The starting design was a 67-residue minibinder with three helices and no reliably predicted placement on its target, a bacterial CENP-V/GFA domain-containing protein.

Target sequence: MTKKTYHGSCHCGAVAFEARIDFDKGTTRCNCSICTKSRFWFAIVPPEDFKVEKGEDQLSDYSWIPPRKSESHLRYRFCKTCGVRTFAEGNGAKFYAVSIAALDGIEQDADQLAKSLKFNDGRHDDLKHAPADTRLL

Starting binder sequence: QLTPPQRIMREFIEEMARDLAAAPDDDYPPDGSDPDAVFFFQYAEQVYGDPDEFADELTELLRLRRQ

A model of the two together, with the target as the first chain:
């Protein structure tokens, strides 16, 4: 399969974006605390495959930075009005983690999307293996 | 000879190593995870297509930060 262009948005319509995604490259659910607390199911794309179409000034963000670091590598972006998480921006816009839940019109690709899902054991920094229990992911 | 995704991964790994050397810090989320490392590994998998190239090195740095 190849990349397809998807349009995504928050719930209230203030934020919209476009992403080119090949679901055969995989999508991820992770058991780490930020992903479970936000229910973040995502696909990673390079910057040339992503753009905000509307409402960049309507986005707010969350970052967590240990005291010893000078900047965050991840900005989790959400609509400041409706709270919907739309994407995360990686390492100064060198990549984007696109929320699958924020994509519109993906039902025609539901079979490919279902096959794309991979689980990650981020809670234990086990980058190669799925967690033993995925029932709540 | 590095591709753009490989260069991104090398820069992140080198940054982590510098941070560890400068001032080790065990102030992480309660579950011990490093969200940056998870997303960079998924970048290597989903954009680059070969996460194993960096897996051992990144895993060792994460282990050292937990001590």
């Amino acid at each position: 399969m190849t990349k397809k262009t998807y349009h995504g948005s928050c719930h209230c319509g203030a934020v919209a974006f476009e992403a080119r995604i090949d679901f055969d490259k995989g999508t991820t659910r992770c058991n780490c605390s930020i992903c479970t607390k936000s229910r973040f199911w995502f696909a990673i794309v390079p910057p040339e495959d992503f753009k905000v179409e509307k409402g960049e000034d309507q986005l707010s963000d969350y970052s967590w930075i240990p005291p010893r670091k000078s900047e965050s590598h991840l900005r989790y972006r959400f609509c400041k009005t409706c709270g919907v998480r739309t994407f995360a921006e990686g390492n100064g816009a060198k990549f984007y983690a696109v929320s699958i839940a924020a994509l519109d019109g993906i039902e025609q690709d539901a079979d490919q999307l279902a096959k794309s899902l991979k689980f990650n054991d981020g809670r234990h920094d086990d980058l190669k293996h799925a967690p033993a229990d995925t029932r709540l992911l | 000879q590095l591709t753009p995704p490989q260069r991104i991964m090398r820069e992140f790994i080198e940054e982590m190593a510098r941070d560890l050397a400068a001032a080790p810090d065990d102030d992480y989320p309660p579950d011990g995870s490093d969200p940056d490392a998870v997303f960079f590994f998924q970048y290597a998998e989903q954009v680059y297509g070969d996460p194993d190239e960096f897996a051992d090195e990144l895993t060792e740095l994460l282990r050292l930060r937990r001590q």

All structures and binding effects described here were inferred by computation, not observed in experiments. Each trial made substitutions in the binder and was compared with the baseline, the best design up to that point.

## Trial 1

Gln46Glu + Val47Met changed neighbours in helix 2, whose contacts were still undefined. The variant underperformed the starting design in silico and was dropped. It too lacked a dependable pose, so contacts could not explain the difference.

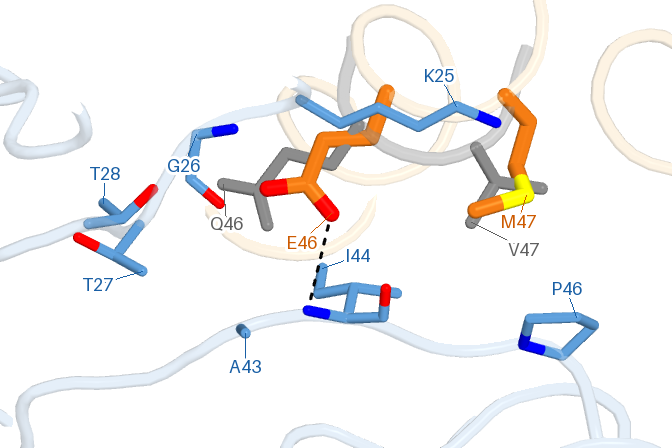
Gln46Glu + Val47Met, with old side chains gray, new ones orange and target residues blue, including Gly26, Thr28, Ile44 and Pro46. Dashes in these pictures mark polar contacts in a single prediction; the text goes by what most predictions agree on, which may be fewer bonds.

## Trial 2

Gly32Val + Val38Met altered a loop and helix 2, again with no established contacts. In silico, the pair outperformed the start by a large margin and became the baseline. Val32 packed against target Trp64, and Met38 against target Asn120, Asp126 and Leu127. The added nonpolar surface probably helped seat the binder, though neither substitution was tested alone.

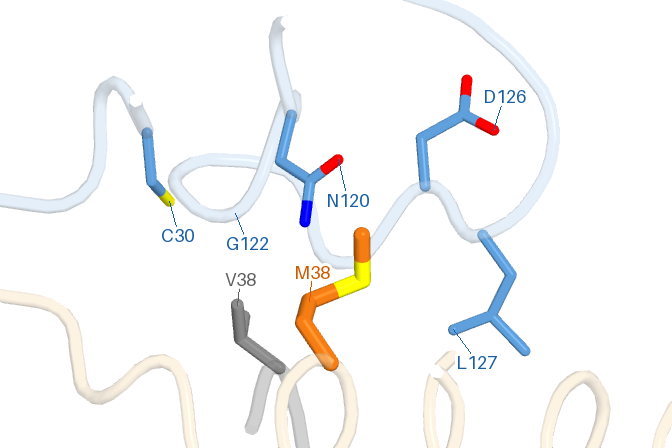
Val38Met with target Cys30, Asn120, Gly122, Asp126 and Leu127.

## Trial 3

Phe40His + Tyr48Ile replaced two helix 2 aromatics. Phe40 had rested on target His73, Asn91 and Phe95, while Tyr48 had no consistent partner. The variant outperformed the baseline in silico, and both substitutions were kept. His40 preserved the packing and hydrogen-bonded to target Asn91, while Ile48 stayed off the interface. A polar ring may suit this partly polar patch, although binder Asp36 also gained hydrogen bonds to target His73.

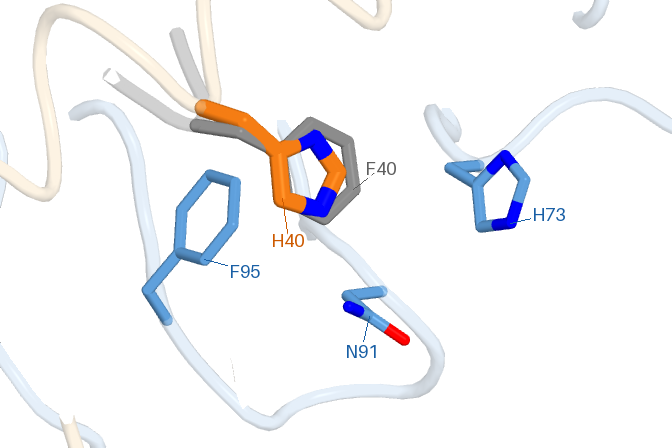
Phe40His beside target His73, Asn91 and Phe95.

## Trial 4

Glu45Leu replaced a helix 2 residue that formed a salt bridge with target Lys118. The computed result was about level with the baseline, which stayed in place. Leu45 made no lasting contact, suggesting that the bridge was dispensable or offset by new contacts at binder Asp19.

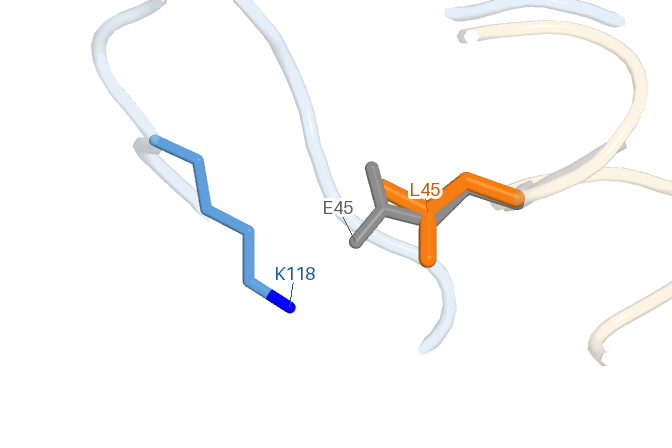
Glu45Leu with target Lys118.

## Trial 5

Leu58Arg + Leu62Phe changed helix 3 leucines that lay against target Leu127, with Leu62 also touching target Asp125. The pair underperformed badly in silico and was discarded. The binder could no longer be placed reliably. A charge or a bulky ring may have disrupted the close fit among these leucines.

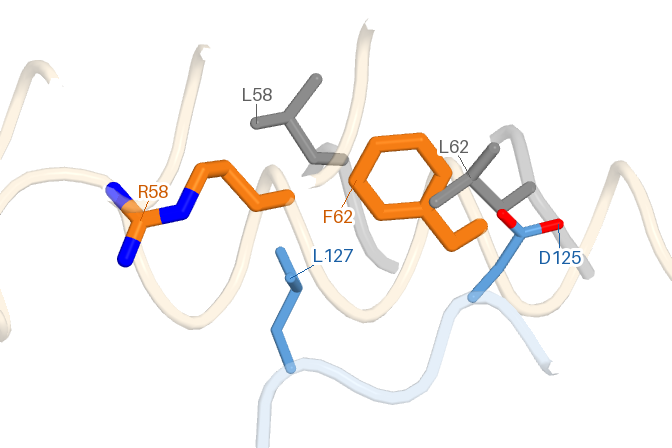
Leu58Arg + Leu62Phe with target Asp125 and Leu127.

## Trial 6

Asp19Glu lengthened a helix 1 side chain that hydrogen-bonded to target Ser70. It roughly matched the baseline in silico and was not adopted. Glu19 only grazed target Lys69, so the original hydrogen bond seemed to contribute little.

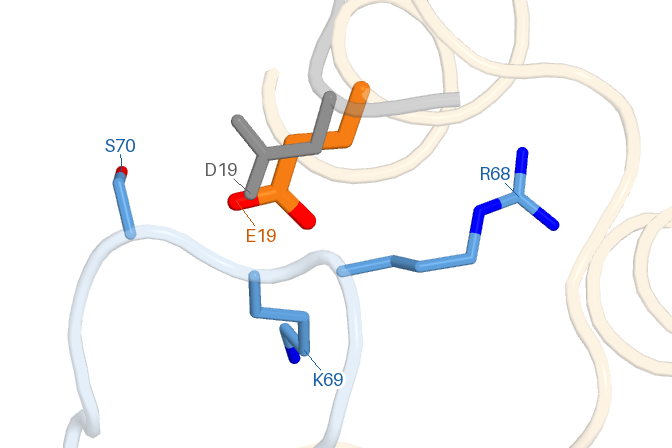
Asp19Glu near target Arg68, Lys69 and Ser70.

## Trial 7

Asp27Lys + Pro35Trp changed a loop residue that brushed target Arg68 and a helix 2 proline resting on target Trp64 and Leu74. Performance in silico was essentially unchanged, and neither was kept. Lys27 remained peripheral, while Trp35 lay against target Cys32, Ile34 and Trp64. Binder Met38 also shifted partners, so the larger ring perhaps just traded one set of contacts for another.

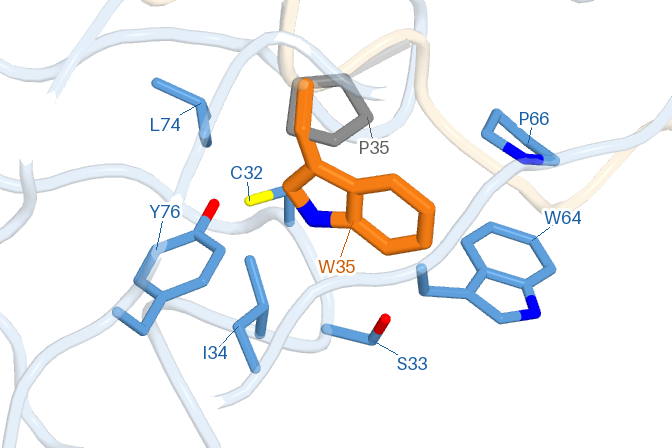
Pro35Trp among target residues including Cys32, Ile34, Trp64 and Leu74.

## Trial 8

Glu15Asn + Phe41Glu involved helices 1 and 2. Glu15 had hydrogen-bonded to target His73 near the like-charged target Glu71, and Phe41 had packed against target Leu127. The variant heavily underperformed the baseline in silico and was set aside. No trustworthy pose remained. A carboxylate beside the target's leucine was a plausible cause, but Asn15 may have contributed.

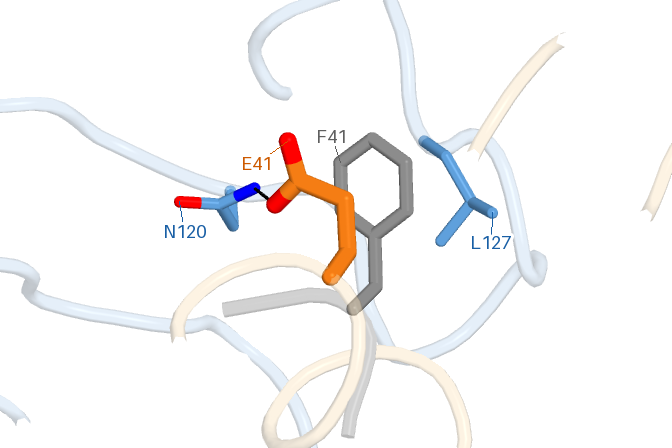
Phe41Glu with target Asn120 and Leu127.

## Trial 9

Ala55Pro altered a helix 3 residue in marginal contact with target Lys128. This lone substitution underperformed by a wide margin in silico and was rejected. The binder lost its defined placement. Proline lacks the backbone NH used in helical hydrogen bonding, so it probably distorted helix 3.

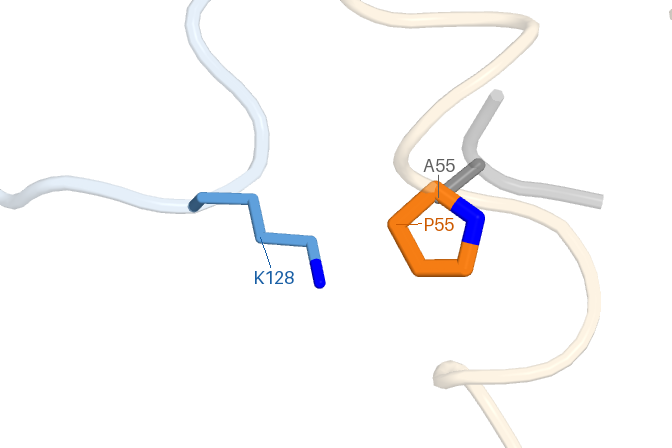
Ala55Pro with target Lys128.

## Trial 10

Asp31Glu extended a loop residue that scarcely reached target Arg123. The variant was on a par with the baseline in silico and was not retained. Glu31 had no persistent partner, consistent with a position of little importance to the interface.

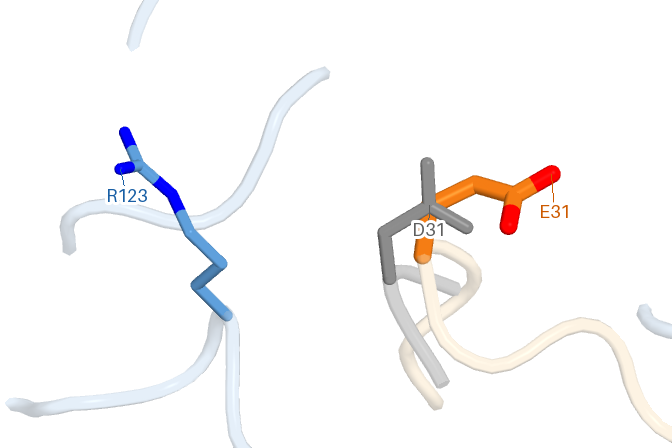
Asp31Glu with target Arg123.

## Trial 11

Pro24Trp + Leu62Thr replaced a loop proline that skimmed target Arg68 and the helix 3 leucine on target Asp125 and Leu127. In silico it greatly underperformed, leaving the baseline unchanged. Neither new residue held a contact, and binder Val32 and Leu58 lost their packing on target Trp64 and Leu127, respectively. Threonine may have been too short and polar, or the loop may have needed proline's rigidity.

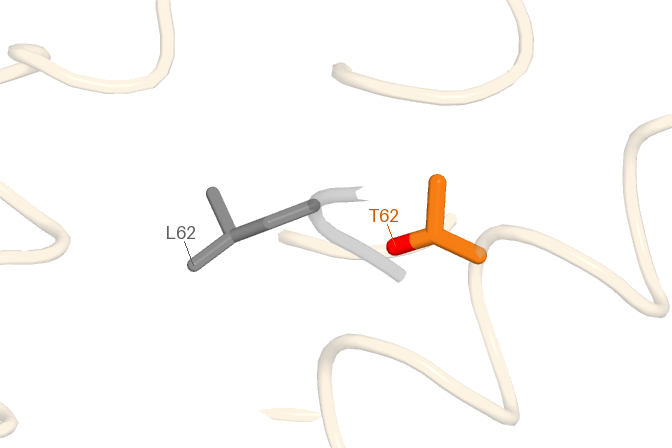
Leu62Thr, with the old binder overlaid on the new pose and no target residue near enough to draw.

## Trial 12

Asp26Ala + Asp36Val + Gln42Met made three polar residues nonpolar. Loop residue Asp26 had touched target Arg68. In helix 2, Asp36 had a salt bridge to target Lys69 and hydrogen bonds to target His73, while Gln42 hydrogen-bonded to target Thr28 and lay against target Phe42 and Ile44. The combination underperformed severely in silico and was dropped. It had no credible pose, probably because nonpolar side chains could not replace those polar bonds.

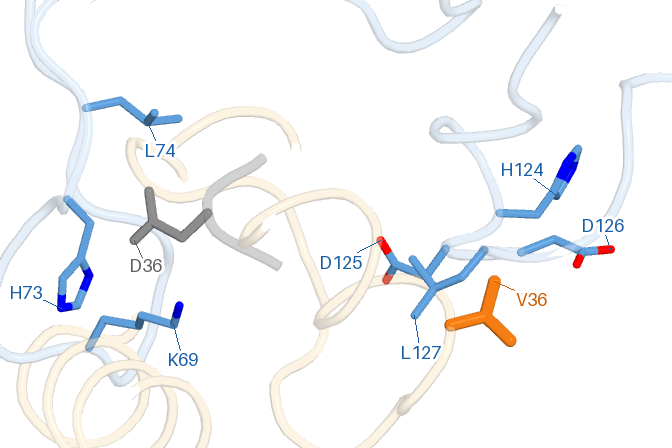
Asp36Val overlaid on the earlier design's pose, with target residues including Lys69, His73 and Leu74.

## Trial 13

Asp36Glu + Gln46Val changed the same aspartate and a helix 2 glutamine that hydrogen-bonded to target Thr28 and the backbone of target Ile44. The pair sharply underperformed in silico and was not kept. Placement became uncertain even though charge was conserved. Glutamate may have been too long at position 36, or valine, which favors helices less and has no polar group, may have been unsuitable at 46.

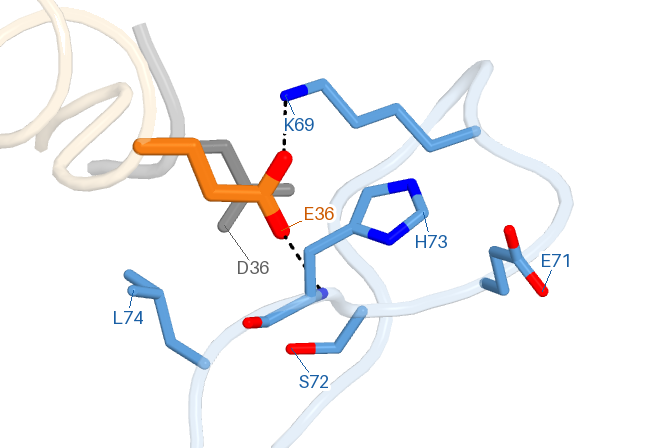
Asp36Glu with target Lys69, Glu71, Ser72, His73 and Leu74.

## Trial 14

Asp26Lys + Phe39Ala reversed a loop charge beside target Arg68 and removed a helix 2 ring nestled among target Cys35, Phe40, Phe42, Leu74, Tyr76, Phe95 and Ala97. In silico the variant came out about even with the baseline, which stood. Lys26 still touched target Arg68, while Ala39 reached only target Leu74 and Phe95. New contacts at binder Asp19 may have compensated, but did not clearly explain this tolerance.

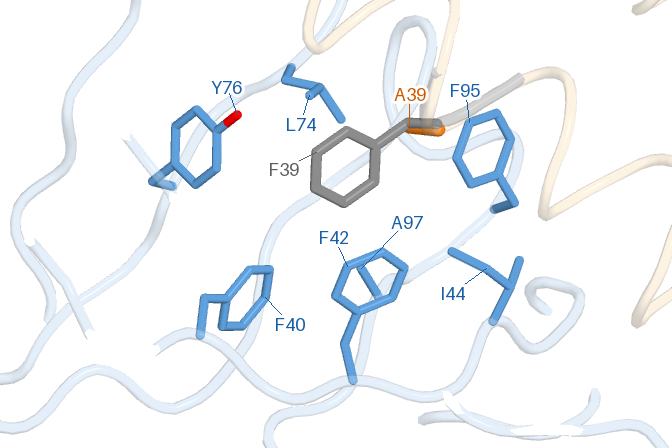
Phe39Ala amid target residues including Phe40, Phe42, Leu74 and Phe95.

## Trial 15

Tyr43Phe + Leu62Glu changed a helix 2 tyrosine lying on target Ile44 and Phe95, and the leucine against target Asp125 and Leu127. The variant underperformed markedly in silico and was discarded. Phe43 kept the tyrosine's partners, whereas Glu62 lost the leucine's packing and sat near the negative target Asp125. Repulsion and lost nonpolar contact at position 62 were the likelier causes.

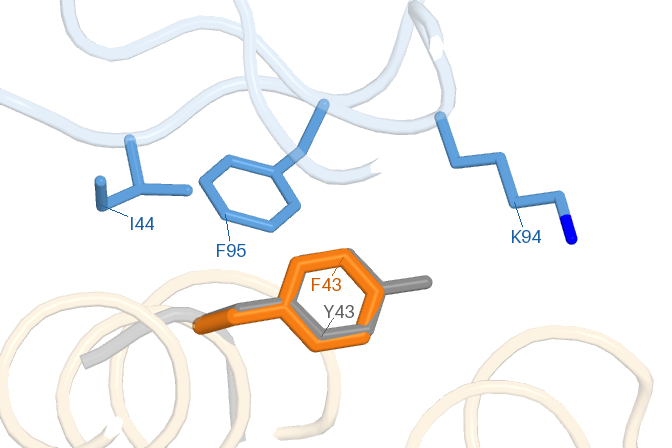
Tyr43Phe with target Ile44, Lys94 and Phe95.

## Trial 16

Met16Glu + Asp27Pro + Tyr43Phe spanned helix 1, the loop and helix 2. Met16 had no regular partner, Asp27 lightly touched target Arg68, and Tyr43 lay on target Ile44 and Phe95. Together they outperformed the baseline in silico and were carried forward. Glu16 formed a salt bridge with target Lys69, Pro27 made no stable contact, and Phe43 retained the packing. Binder Pro24 and Val32 also settled against target Arg68 and Pro67, respectively. The bridge or a stiffer loop may have helped, but their effects were not separated.

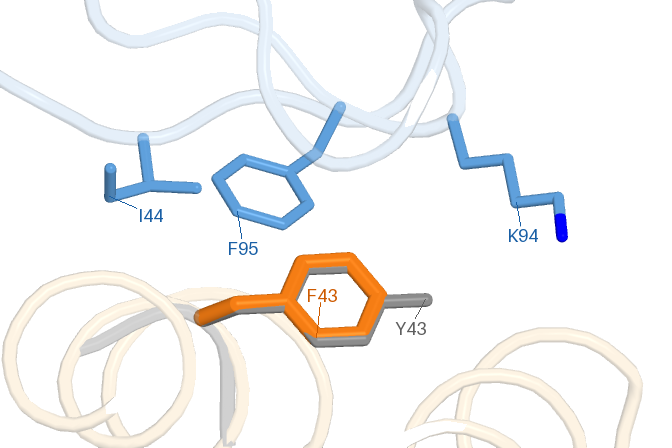
Tyr43Phe beside target Ile44, Lys94 and Phe95.

## Trial 17

Phe12Ala + Arg65Gly trimmed residues in helices 1 and 3. Phe12 had rested on target His73, while Arg65 hydrogen-bonded with target Arg68 and lay along target Lys69. The pair strongly underperformed the new baseline in silico and was rejected. Ala12 merely brushed target Asn91, and Gly65 hardly reached target Arg68. Lost support for this target loop was a likely reason, and glycine may also have loosened helix 3.

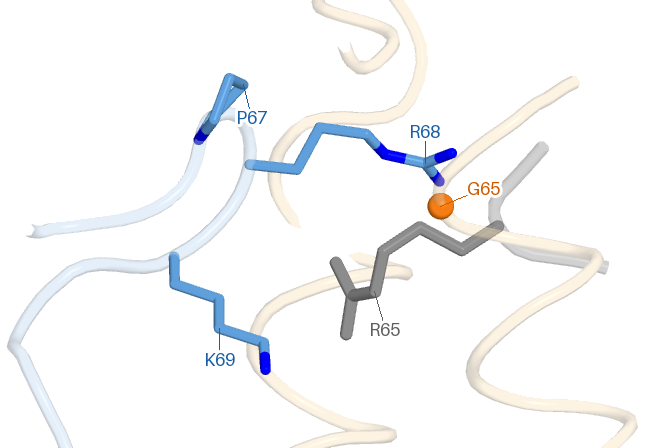
Arg65Gly with target Pro67, Arg68 and Lys69.

## Trial 18

Thr59Gln lengthened a helix 3 residue that only just touched target Leu127. It outperformed the baseline in silico and was kept. Gln59 packed against that leucine and hydrogen-bonded to the backbone of target Asp125 and Leu127. Its amide apparently reached groups that threonine could not.

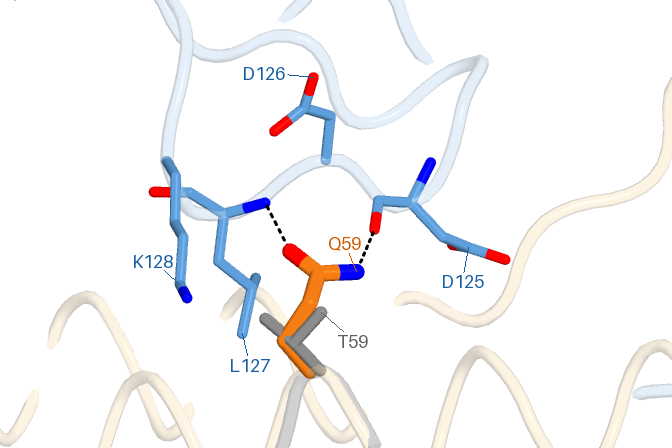
Thr59Gln with target Asp125, Asp126, Leu127 and Lys128.

## The resulting design

The best design came from trial 18 and carried Met16Glu + Asp27Pro + Gly32Val + Val38Met + Phe40His + Tyr43Phe + Tyr48Ile + Thr59Gln. It far outperformed the start in silico, with a confidently predicted interface.

Final binder sequence: QLTPPQRIMREFIEEEARDLAAAPDDPYPPDVSDPDAMFHFQFAEQVIGDPDEFADELQELLRLRRQ

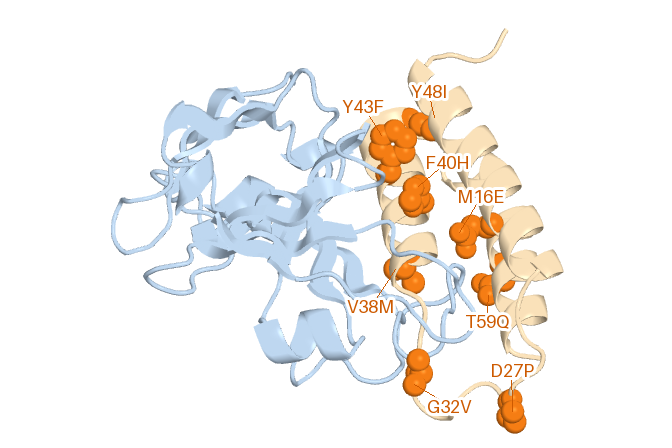
The whole final complex, with the target pale blue, the binder pale orange and side chains that differ from the start as orange spheres.

## What the target wanted from a binder

The predictions favored nonpolar side chains around target Leu127, supplied by binder Met38, Phe41, Leu58 and Leu62, with Gln59 bonding to the adjacent target backbone. Elsewhere, the favored binder placed Val32 on target Trp64, a polar His40 ring by target Asn91, and an aromatic at position 43 on target Ile44 and Phe95.

The target loop from Arg68 to His73 was held by acidic binder residues Glu16 and Asp36, along with Phe12 and Arg65, while the amides of binder Gln42 and Gln46 bonded to target Thr28. Most of these preferences were inferred from combined substitutions. Binder positions 19, 26, 27, 31, 35, 45 and even the well-packed 39 tolerated change.

The predictions argued against proline at position 55 in helix 3, charges beside target Leu127, replacing binder Leu62, trimming binder Phe12 and Arg65 together, and disturbing the polar network of binder Asp36, Gln42 and Gln46.